The target is a Fido domain-containing protein from Lactobacillus. The site is a largely helical surface near its C-terminal end, together with a connecting loop, where acidic side chains lie among hydrophobic and aromatic ones.

Target sequence: MVNYLSEVDILTINARIIQREGEKHQVSHVRDAEALHFLIEQPKQISFGQELYPTFSSKAGILLIKLIKKHVFDDANKRTATIAFLLFLKRNSYHLKCSWKELADYTLSIAQVDDSELEYTDIYHWVSENIKK

The binder is a nanobody, and its starting sequence is: QWQLVESGGGLVQAGGSLRLSCTASGFTSPPPLMGWYRQTAGNEREWVAFITIDGNTDYADSVKGRFTISRDNAKNTVYLQMNSLKPEDTAVYYCATLARYGGSYKLYWGQGTPVTVSS

Here is the predicted structure of the unmutated complex.
């Protein structure tokens, strides 16, 4: 049974980042509430009786990608995505195999690339190689 | 087998210029992102600049206006033109490439090329 994150979890993460590390002009504010709702539900999606994200790595991967790409918040979207990903691992008894720096660098690189140049299943494979129970 | 071959490092006086290059080969497809990091002794690698296959660029604040990243997609080669160099730019510079190999996207690293900026 997968222990999913809630919208409140994501909101709390972003608010804490801004409070602790934010620049003077940064605010914890939801730019796109519909995107937040959709990205929380996306790992749970079912089509024709089958999960669209059947592995834990695909669920964690799509959550990470959507938090990076969708600009849900005015500020700190990349750091929010990274911390949310780590929280999702922890709630499901997974551990990160790579360093936090390696995850952050990978996240930064994915954020720079347009979706037309990415194959999401290759990102899910990276996740599967970098987590363990 | 994939390769990243870096060149262009060396010793230069403050205010001078250097041009680094890095050629990627052996990856499944042209890298969607190429760039540079740098590292000083006792510190973690620091991001310097990225360029996408479409030519979009981004830079760390510390190098904006002095460094220019470019790429030649036909050669899978990224360049870093470093102008107005300062002693604080002294580091080992690493080519970084987000690329597909073996069915996965990973961030790959070159061996590093030393740059020393003397005062």
């Amino acid at each position: 049974m997968v222990n999913y994150l809630s919208e409140v979890d994501i909101l709390t993460i972003n608010a804490r980042i801004i409070q602790r590390e934010g620049e003077k002009h940064q605010v914890s504010h939801v730019r796109d509430a519909e995107a937040l709702h959709f990205l929380i539900e996306q790992p749970k999606q079912i089509s024709f009786g089958q999960e669209l994200y059947p592995t834990f790595s695909s669920k964690a991967g799509i959550l990470l990608i959507k938090l990076i790409k969708k600009h849900v918040f005015d500020d700190a979207n990349k750091r929010t995505a990274t911390i949310a990903f780590l929280l999702f691992l922890k709630r499901n008894s997974y551990h990160l195999k790579c360093s936090w720096k390696e995850l952050a660098d990978y996240t930064l690189s994915i954020a720079q690339v347009d979706d037309s140049e990415l194959e999401y299943t290759d990102i899910y494979h990276w996740v599967s190689e970098n987590i363990k129970k | 087998q994939w390769q990243l071959v870096e060149s262009g490092g060396g010793l230069v006086q403050a205010g001078g210029s250097l041009r680094l290059s890095c050629t990627a080969s052996g990856f499944t497809s042209p890298p969607p992102l190429m760039g540079w990091y740098r590292q000083t002794a006792g510190n973690e690698r620091e991001w310097v600049a990225f360029i996408t296959i479409d030519g979009n660029t981004d830079y760390a604040d510390s190098v904006k206006g002095r460094f220019t990243i470019s790429r030649d997609n036909a050669k899978n080669t990224v360049y870093l033109q470093m102008n107005s160099l300062k002693p604080e730019d002294t580091a080992v510079y690493y080519c970084a490439t987000l690329a597909r190999y073996g069915g996965s996207y990973k961030l790959y690293w070159g061996q590093g090329t030393p740059v020393t900026v003397s005062s």

Residues are numbered sequentially along each chain, without an antibody numbering scheme. Every structure here is computed, and every statement about binding comes from a prediction of the interface, with nothing measured. Each candidate is ranked against the working design, the best variant up to that point, and all replacements are in the binder.

The first candidate combines L98->G and S104->M in CDR3, and is predicted to destabilize the complex greatly. In the starting design, L98 rests against the target's Y106, S109 and I110, and S104 lies against target H125. The variant cannot be placed on the target with confidence, so its contacts are unknown. Glycine would remove the leucine's packing and methionine would need more room than serine, but either could be responsible.

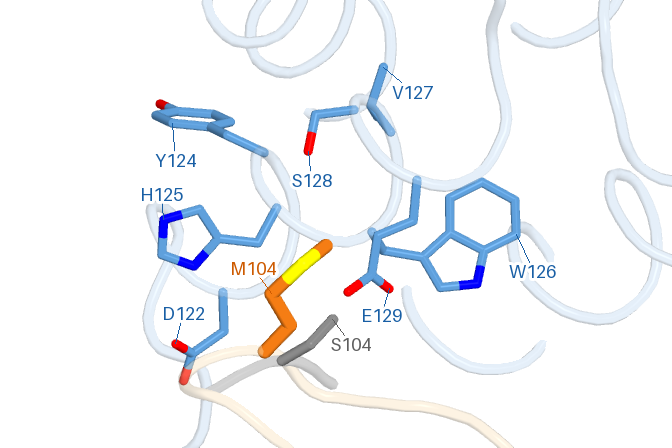
S104->M laid onto the working design's pose, with the old side chain gray, the new one orange and target residues, including H125, W126 and E129, blue. Throughout, dashed lines are the polar contacts of just the one model drawn; the discussion ignores those that don't recur across predictions.

L33->T, in CDR1, is computed to be strongly unfavorable. The leucine spans target S109, Q112 and V113, where a helix gives way to the loop. No reliable binding geometry emerges with threonine, which is shorter and more polar and probably cannot cover the same surface.

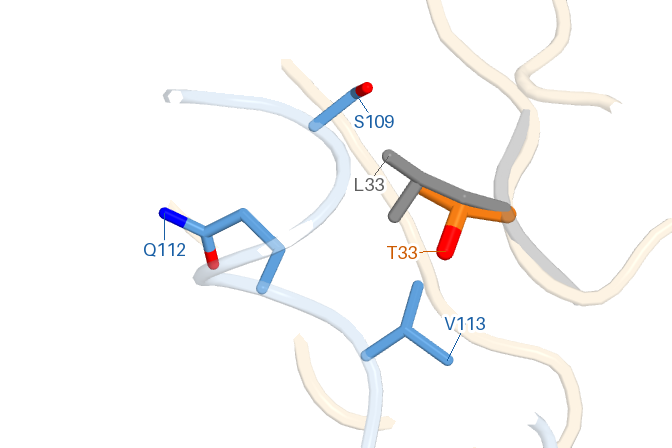
L33->T laid onto the working design's pose, near target S109, Q112 and V113.

The CDR3 pair S104->T and K106->S is predicted to be highly deleterious. Binder S104 touches target H125, and binder K106 forms a salt bridge with target E129. The replacements add a methyl branch at one position and remove the charge at the other, but the variant's placement is too uncertain to show which matters.

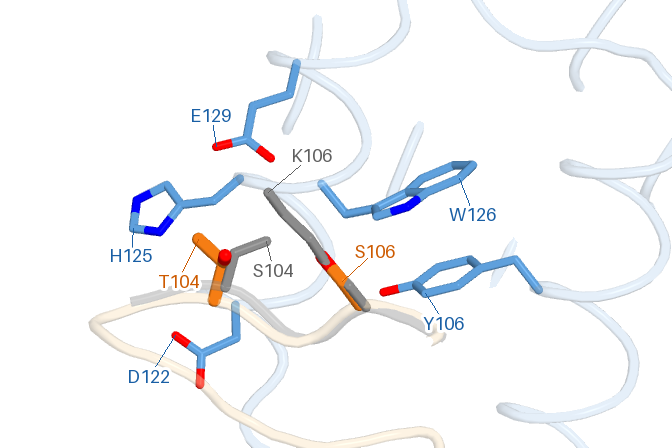
S104->T and K106->S overlaid on the working design's pose, with target Y106, H125, W126 and E129.

Replacing the CDR1 proline, P32->Y, is predicted to destabilize the complex severely. The proline sits against V113 in the target's loop, and the tyrosine variant has no dependable pose. A large aromatic ring may simply be a poor fit beside this small aliphatic side chain.

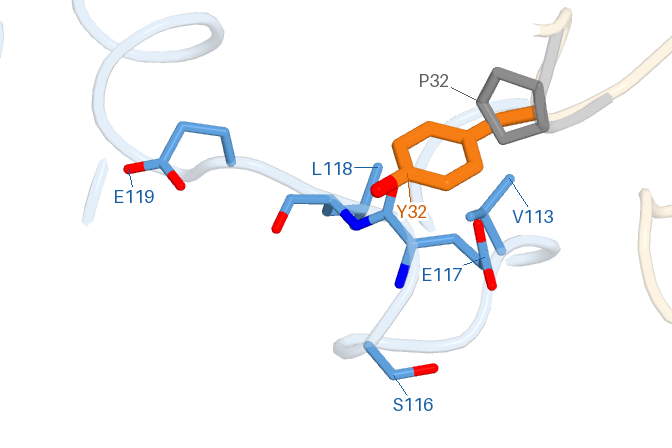
P32->Y overlaid on the working design's pose, beside target V113, E117 and L118.

Together, G103->T and K106->E in CDR3 are computed to be very unfavorable. The glycine only grazes target D122 and H125, while the lysine pairs with target E129. Glutamate would bring a like charge toward E129, and threonine would restrict a flexible point in the binder's loop. Both explanations are inferences, as the model does not settle on a bound arrangement.

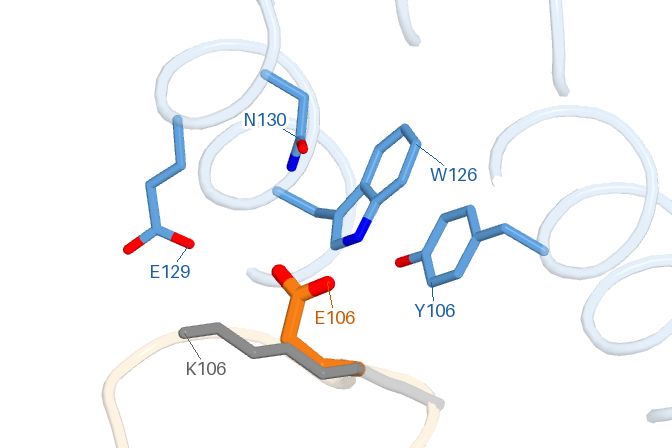
K106->E laid onto the working design's pose, near target Y106, W126 and E129.

A candidate with P32->L in CDR1 and L107->F in CDR3 is predicted to be strongly deleterious. Before the change, the proline contacts target V113 and the leucine contacts target D105. Both new side chains are hydrophobic and larger than the old ones, so crowding is possible. With no trustworthy structure, this candidate alone cannot assign the loss to either.

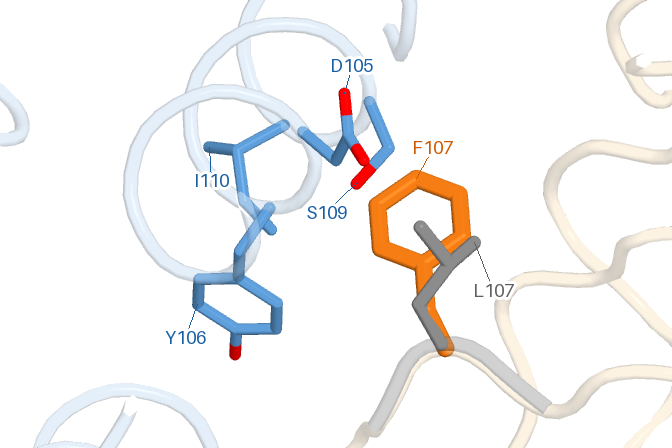
L107->F laid onto the working design's pose, against target D105, Y106, S109 and I110.

D58->E in CDR2 with Y105->F in CDR3 is predicted to destabilize the complex greatly. Binder D58 hydrogen-bonds to target Q112. Binder Y105 lies against target L118, E119 and D122, and makes hydrogen bonds involving backbone atoms with target Y106 and E117. The variant has no clear pose. Although both replacements look conservative, lengthening the acid or deleting the tyrosine hydroxyl could upset hydrogen bonds that depend on exact geometry.

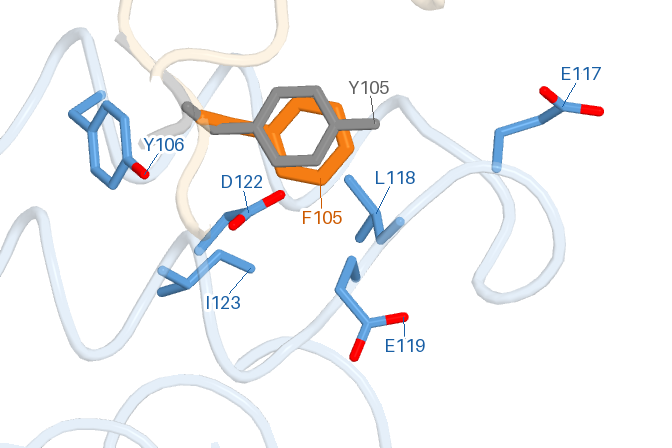
Y105->F overlaid on the working design's pose, among target Y106, E117, L118, E119 and D122.

On its own, R100->Y in CDR3 is computed to be highly unfavorable. The arginine lies along target D122 and forms a salt bridge with it. Tyrosine keeps some of the bulk but has no positive charge to offer the aspartate. The missing ion pair is a likely cause, though the new contacts cannot be modelled reliably.

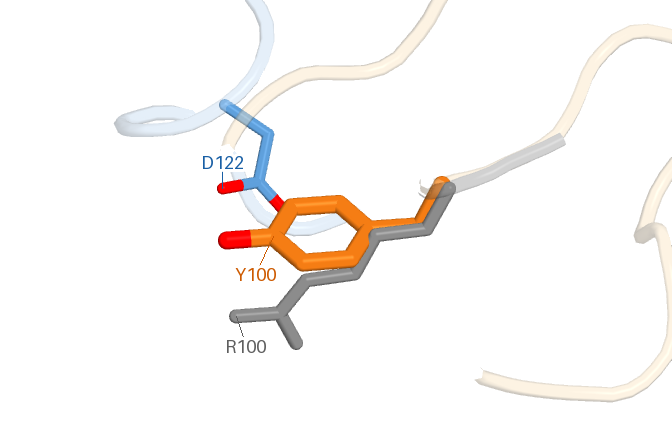
R100->Y laid onto the working design's pose, next to target D122.

The CDR2 replacement F50->H is predicted to be severely deleterious. Phenylalanine covers L108, S109 and Q112 on one face of a target helix. Histidine is also a flat ring, but smaller and much more polar, and the variant finds no convincing position on the target. This suggests that the patch needs a hydrophobic cover.

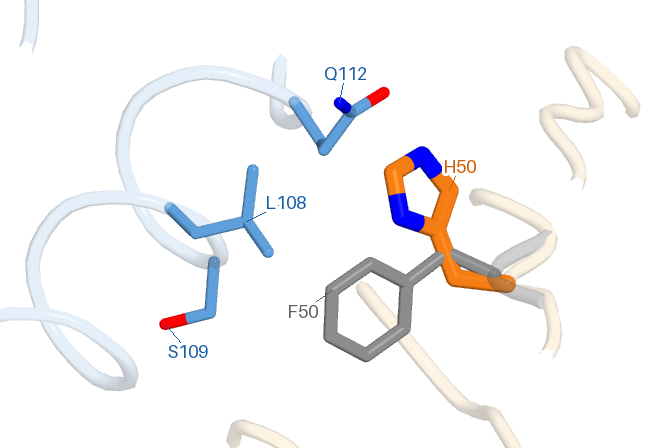
F50->H overlaid on the working design's pose, facing target L108, S109 and Q112.

Pairing F50->M in CDR2 with Y105->W in CDR3 is predicted to destabilize the complex by a wide margin. Methionine puts a flexible chain in place of the ring over target L108, S109 and Q112. Tryptophan enlarges the ring that lies against target L118, E119 and D122, and lacks its hydroxyl. Shape may matter at either position, but the pose is unresolved and the effects cannot be separated.

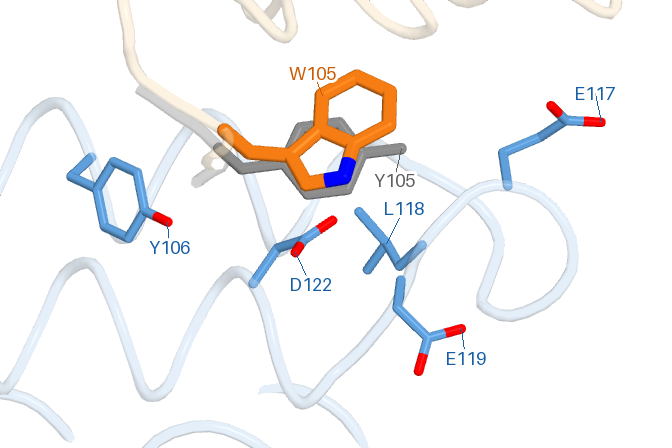
Y105->W laid onto the working design's pose, among target Y106, E117, L118, E119 and D122.

D54->R in CDR2 with K106->G in CDR3 is predicted to stabilize the complex greatly. The aspartate sits close to the like-charged target E117, whereas the arginine lies against E117 and hydrogen-bonds to target S116. Glycine gives up the lysine's salt bridge to target E129 and only brushes target Y106 and W126. Nearby, binder S104 gains a hydrogen bond to E129, binder Y105 gains a backbone-to-backbone hydrogen bond with target D122, and binder L107 reaches target Y106.

Relief of repulsion at the acidic loop is a plausible explanation, and glycine may also let CDR3 settle more closely. Neither replacement is tested alone, so the credit belongs to the pair. Both are carried forward in the working design.

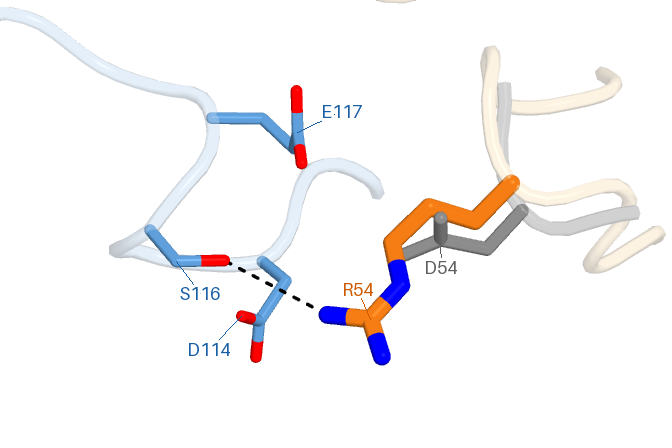
D54->R beside target D114, S116 and E117.

On this background, L107->T in CDR3 is computed to be strongly unfavorable. The leucine now rests on target D105 and Y106, and the threonine variant cannot be positioned with confidence. Its shorter, partly polar side chain probably leaves that stretch of helix poorly covered.

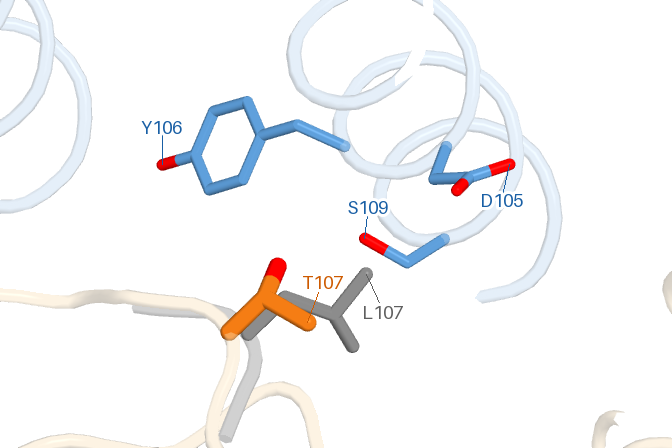
L107->T laid onto the working design's pose, near target D105, Y106 and S109.

At the same position, L107->F is predicted to be highly deleterious. Phenylalanine keeps the contact with target D105 but trades target Y106 for S109, and binder S104 loses its hydrogen bond to target E129. The ring appears to disturb how CDR3 sits. Taken with the threonine result, this points to a need for leucine's size and shape as well as its hydrophobicity.

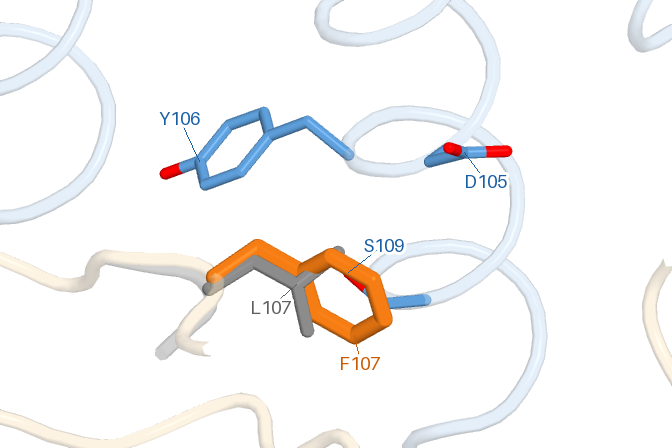
L107->F against target D105, Y106 and S109.

The combination of I53->R in CDR2 and G103->Y in CDR3 is predicted to be neutral. The isoleucine contacts target E117, which the arginine scarcely reaches. Tyrosine lies against target H125 in place of the glycine's backbone hydrogen bond, and binder Y105 gains a hydrogen bond to the backbone of target E119. Gains and losses may cancel, and a positive charge near the acidic loop does not necessarily find a partner. Neither replacement is kept.

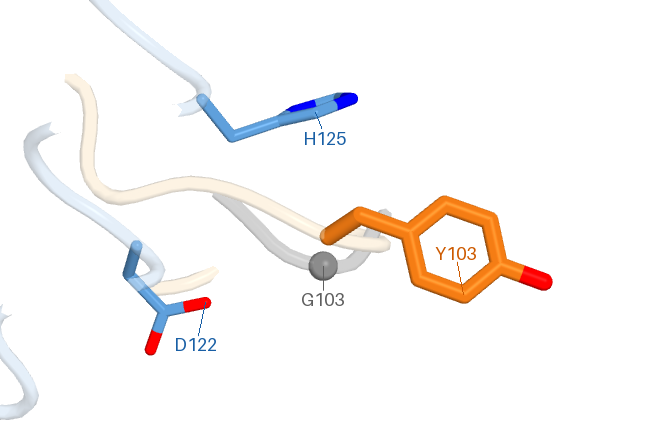
G103->Y with target D122 and H125.

Y105->H with L107->T, both in CDR3, is predicted to destabilize the complex severely. In the working design, the tyrosine combines hydrogen bonds with packing against target L118, E119 and D122, and the leucine covers target D105 and Y106. The variant yields no credible pose. Since L107->T alone is already very costly, little can be concluded about histidine.

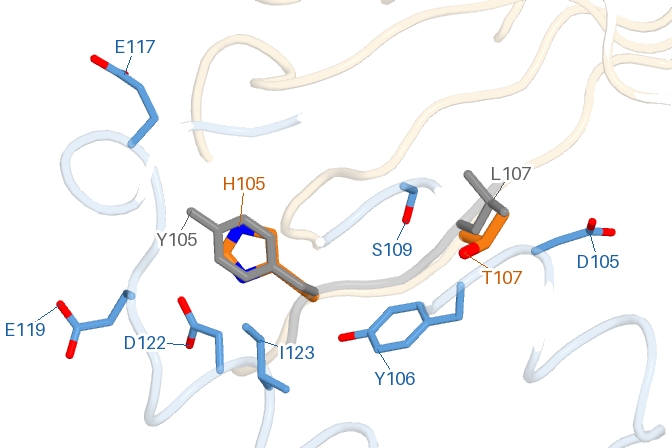
Y105->H and L107->T overlaid on the working design's pose, with target D105, Y106, E117, E119 and D122.

L98->S, in CDR3, is computed to be very unfavorable. The leucine's packing against target Y106, S109 and I110 gives way to a hydrogen bond with S109. Binder Y105 picks up contacts with target Y106 and I123, but loses its packing on target E119 and its hydrogen bond to the E117 backbone. The binder's framework Y37 also loses its hydrogen bond to target D105. The new polar contact seems a poor exchange for hydrophobic bulk that supports the surrounding interface.

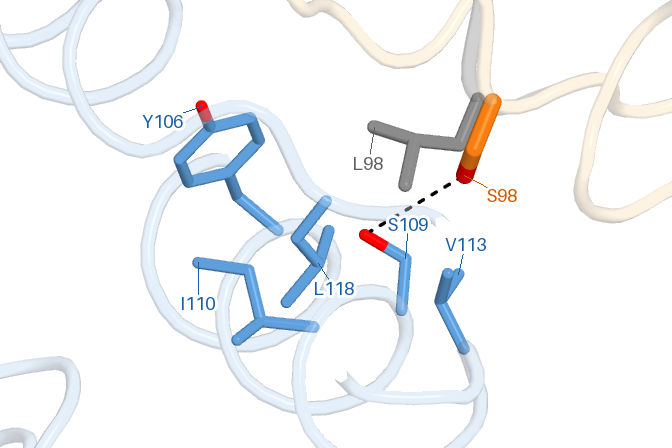
L98->S near target Y106, S109, I110, V113 and L118.

The CDR3 replacement G106->N is predicted to leave the stability of the complex about unchanged. Like glycine, asparagine makes only glancing contact with target Y106 and W126, although binder L107 no longer rests on target Y106. The position therefore seems not to require glycine's flexibility. The working design keeps G106.

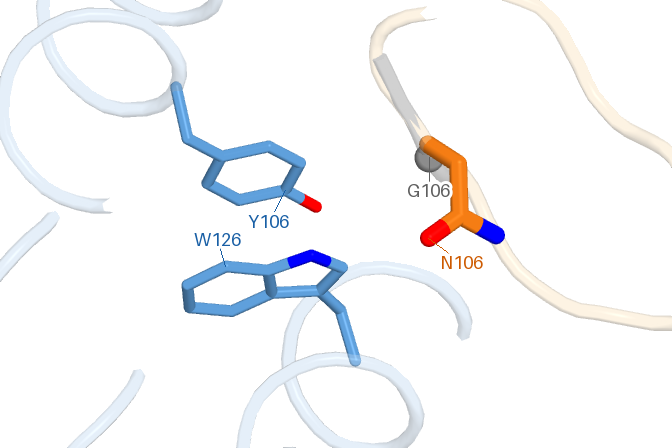
G106->N beside target Y106 and W126.

P32->L alone, in CDR1, is predicted to be beneficial. Leucine sits against target V113, as proline does. Elsewhere, binder D58 adds packing against target Q112, and binder Y105 gains a hydrogen bond to the backbone of target E119 while losing those to the backbones of E117 and D122. These contacts do not clearly explain the gain, though leucine may fit V113 better or free the CDR1 backbone. The earlier loss with P32->L and L107->F may well reflect the phenylalanine, but that candidate has a different background. P32->L is carried forward.

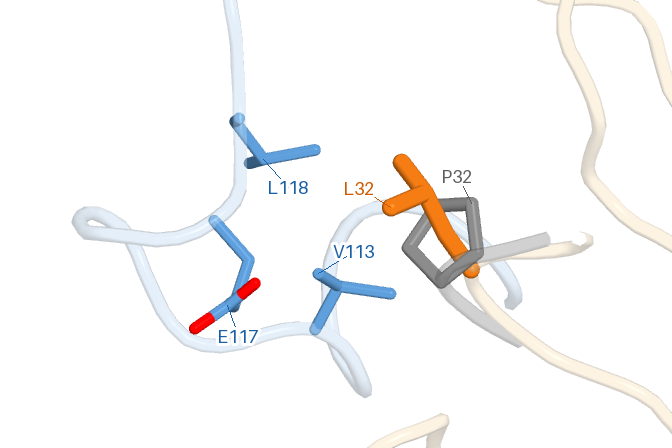
P32->L next to target V113, E117 and L118.

The best design overall carries P32->L, D54->R and K106->G. It is predicted to form a far more stable complex than the starting design, and its interface is modelled with confidence.

Final sequence: QWQLVESGGGLVQAGGSLRLSCTASGFTSPPLLMGWYRQTAGNEREWVAFITIRGNTDYADSVKGRFTISRDNAKNTVYLQMNSLKPEDTAVYYCATLARYGGSYGLYWGQGTPVTVSS

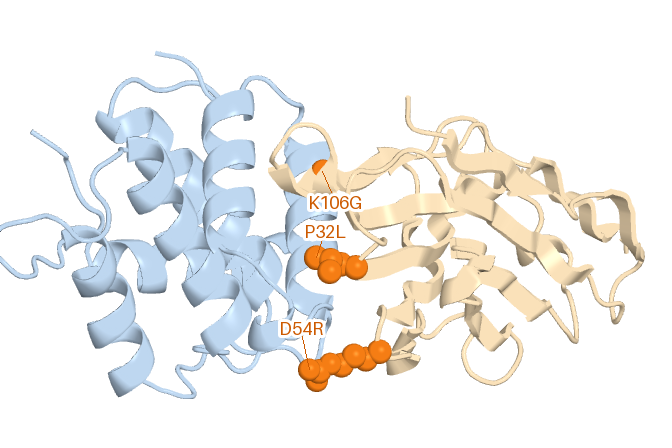
The whole final complex, with the target pale blue, the binder pale orange and the side chains that differ from the start, L32, R54 and G106, as orange spheres.

Against this target, the predictions favor closely fitted hydrophobic side chains along the stretch from target D105 to V113. Binder L33, F50, L98 and L107 carry this surface, and a smaller or more polar residue at any of them is computed to be very costly. Extra bulk is no general remedy, since leucine is preferred to phenylalanine at binder position 107, and position 32 accepts leucine but disfavors tyrosine. The binder's framework Y37, E44, R45 and W47 extend the interface over target K101, D105 and L108, though none is varied here.

At the acidic patches, the predictions favor positive charge that can reach a partner. In the final model, binder R54 forms salt bridges with target D114 and E117, and binder R100 pairs with target D122. Binder Y105, set against target L118, E119, D122 and I123, is worth keeping, as are binder D58 at target Q112 and binder S104 at target E129, although these are only ever changed alongside another replacement. Binder positions 53 and 103 appear more tolerant, and position 106 does about as well with asparagine as with glycine. The changes to avoid, on these predictions, are an acid facing target E117 or E129, loss of the charge on binder R100, and any trade of fitted hydrophobic packing for a small polar side chain.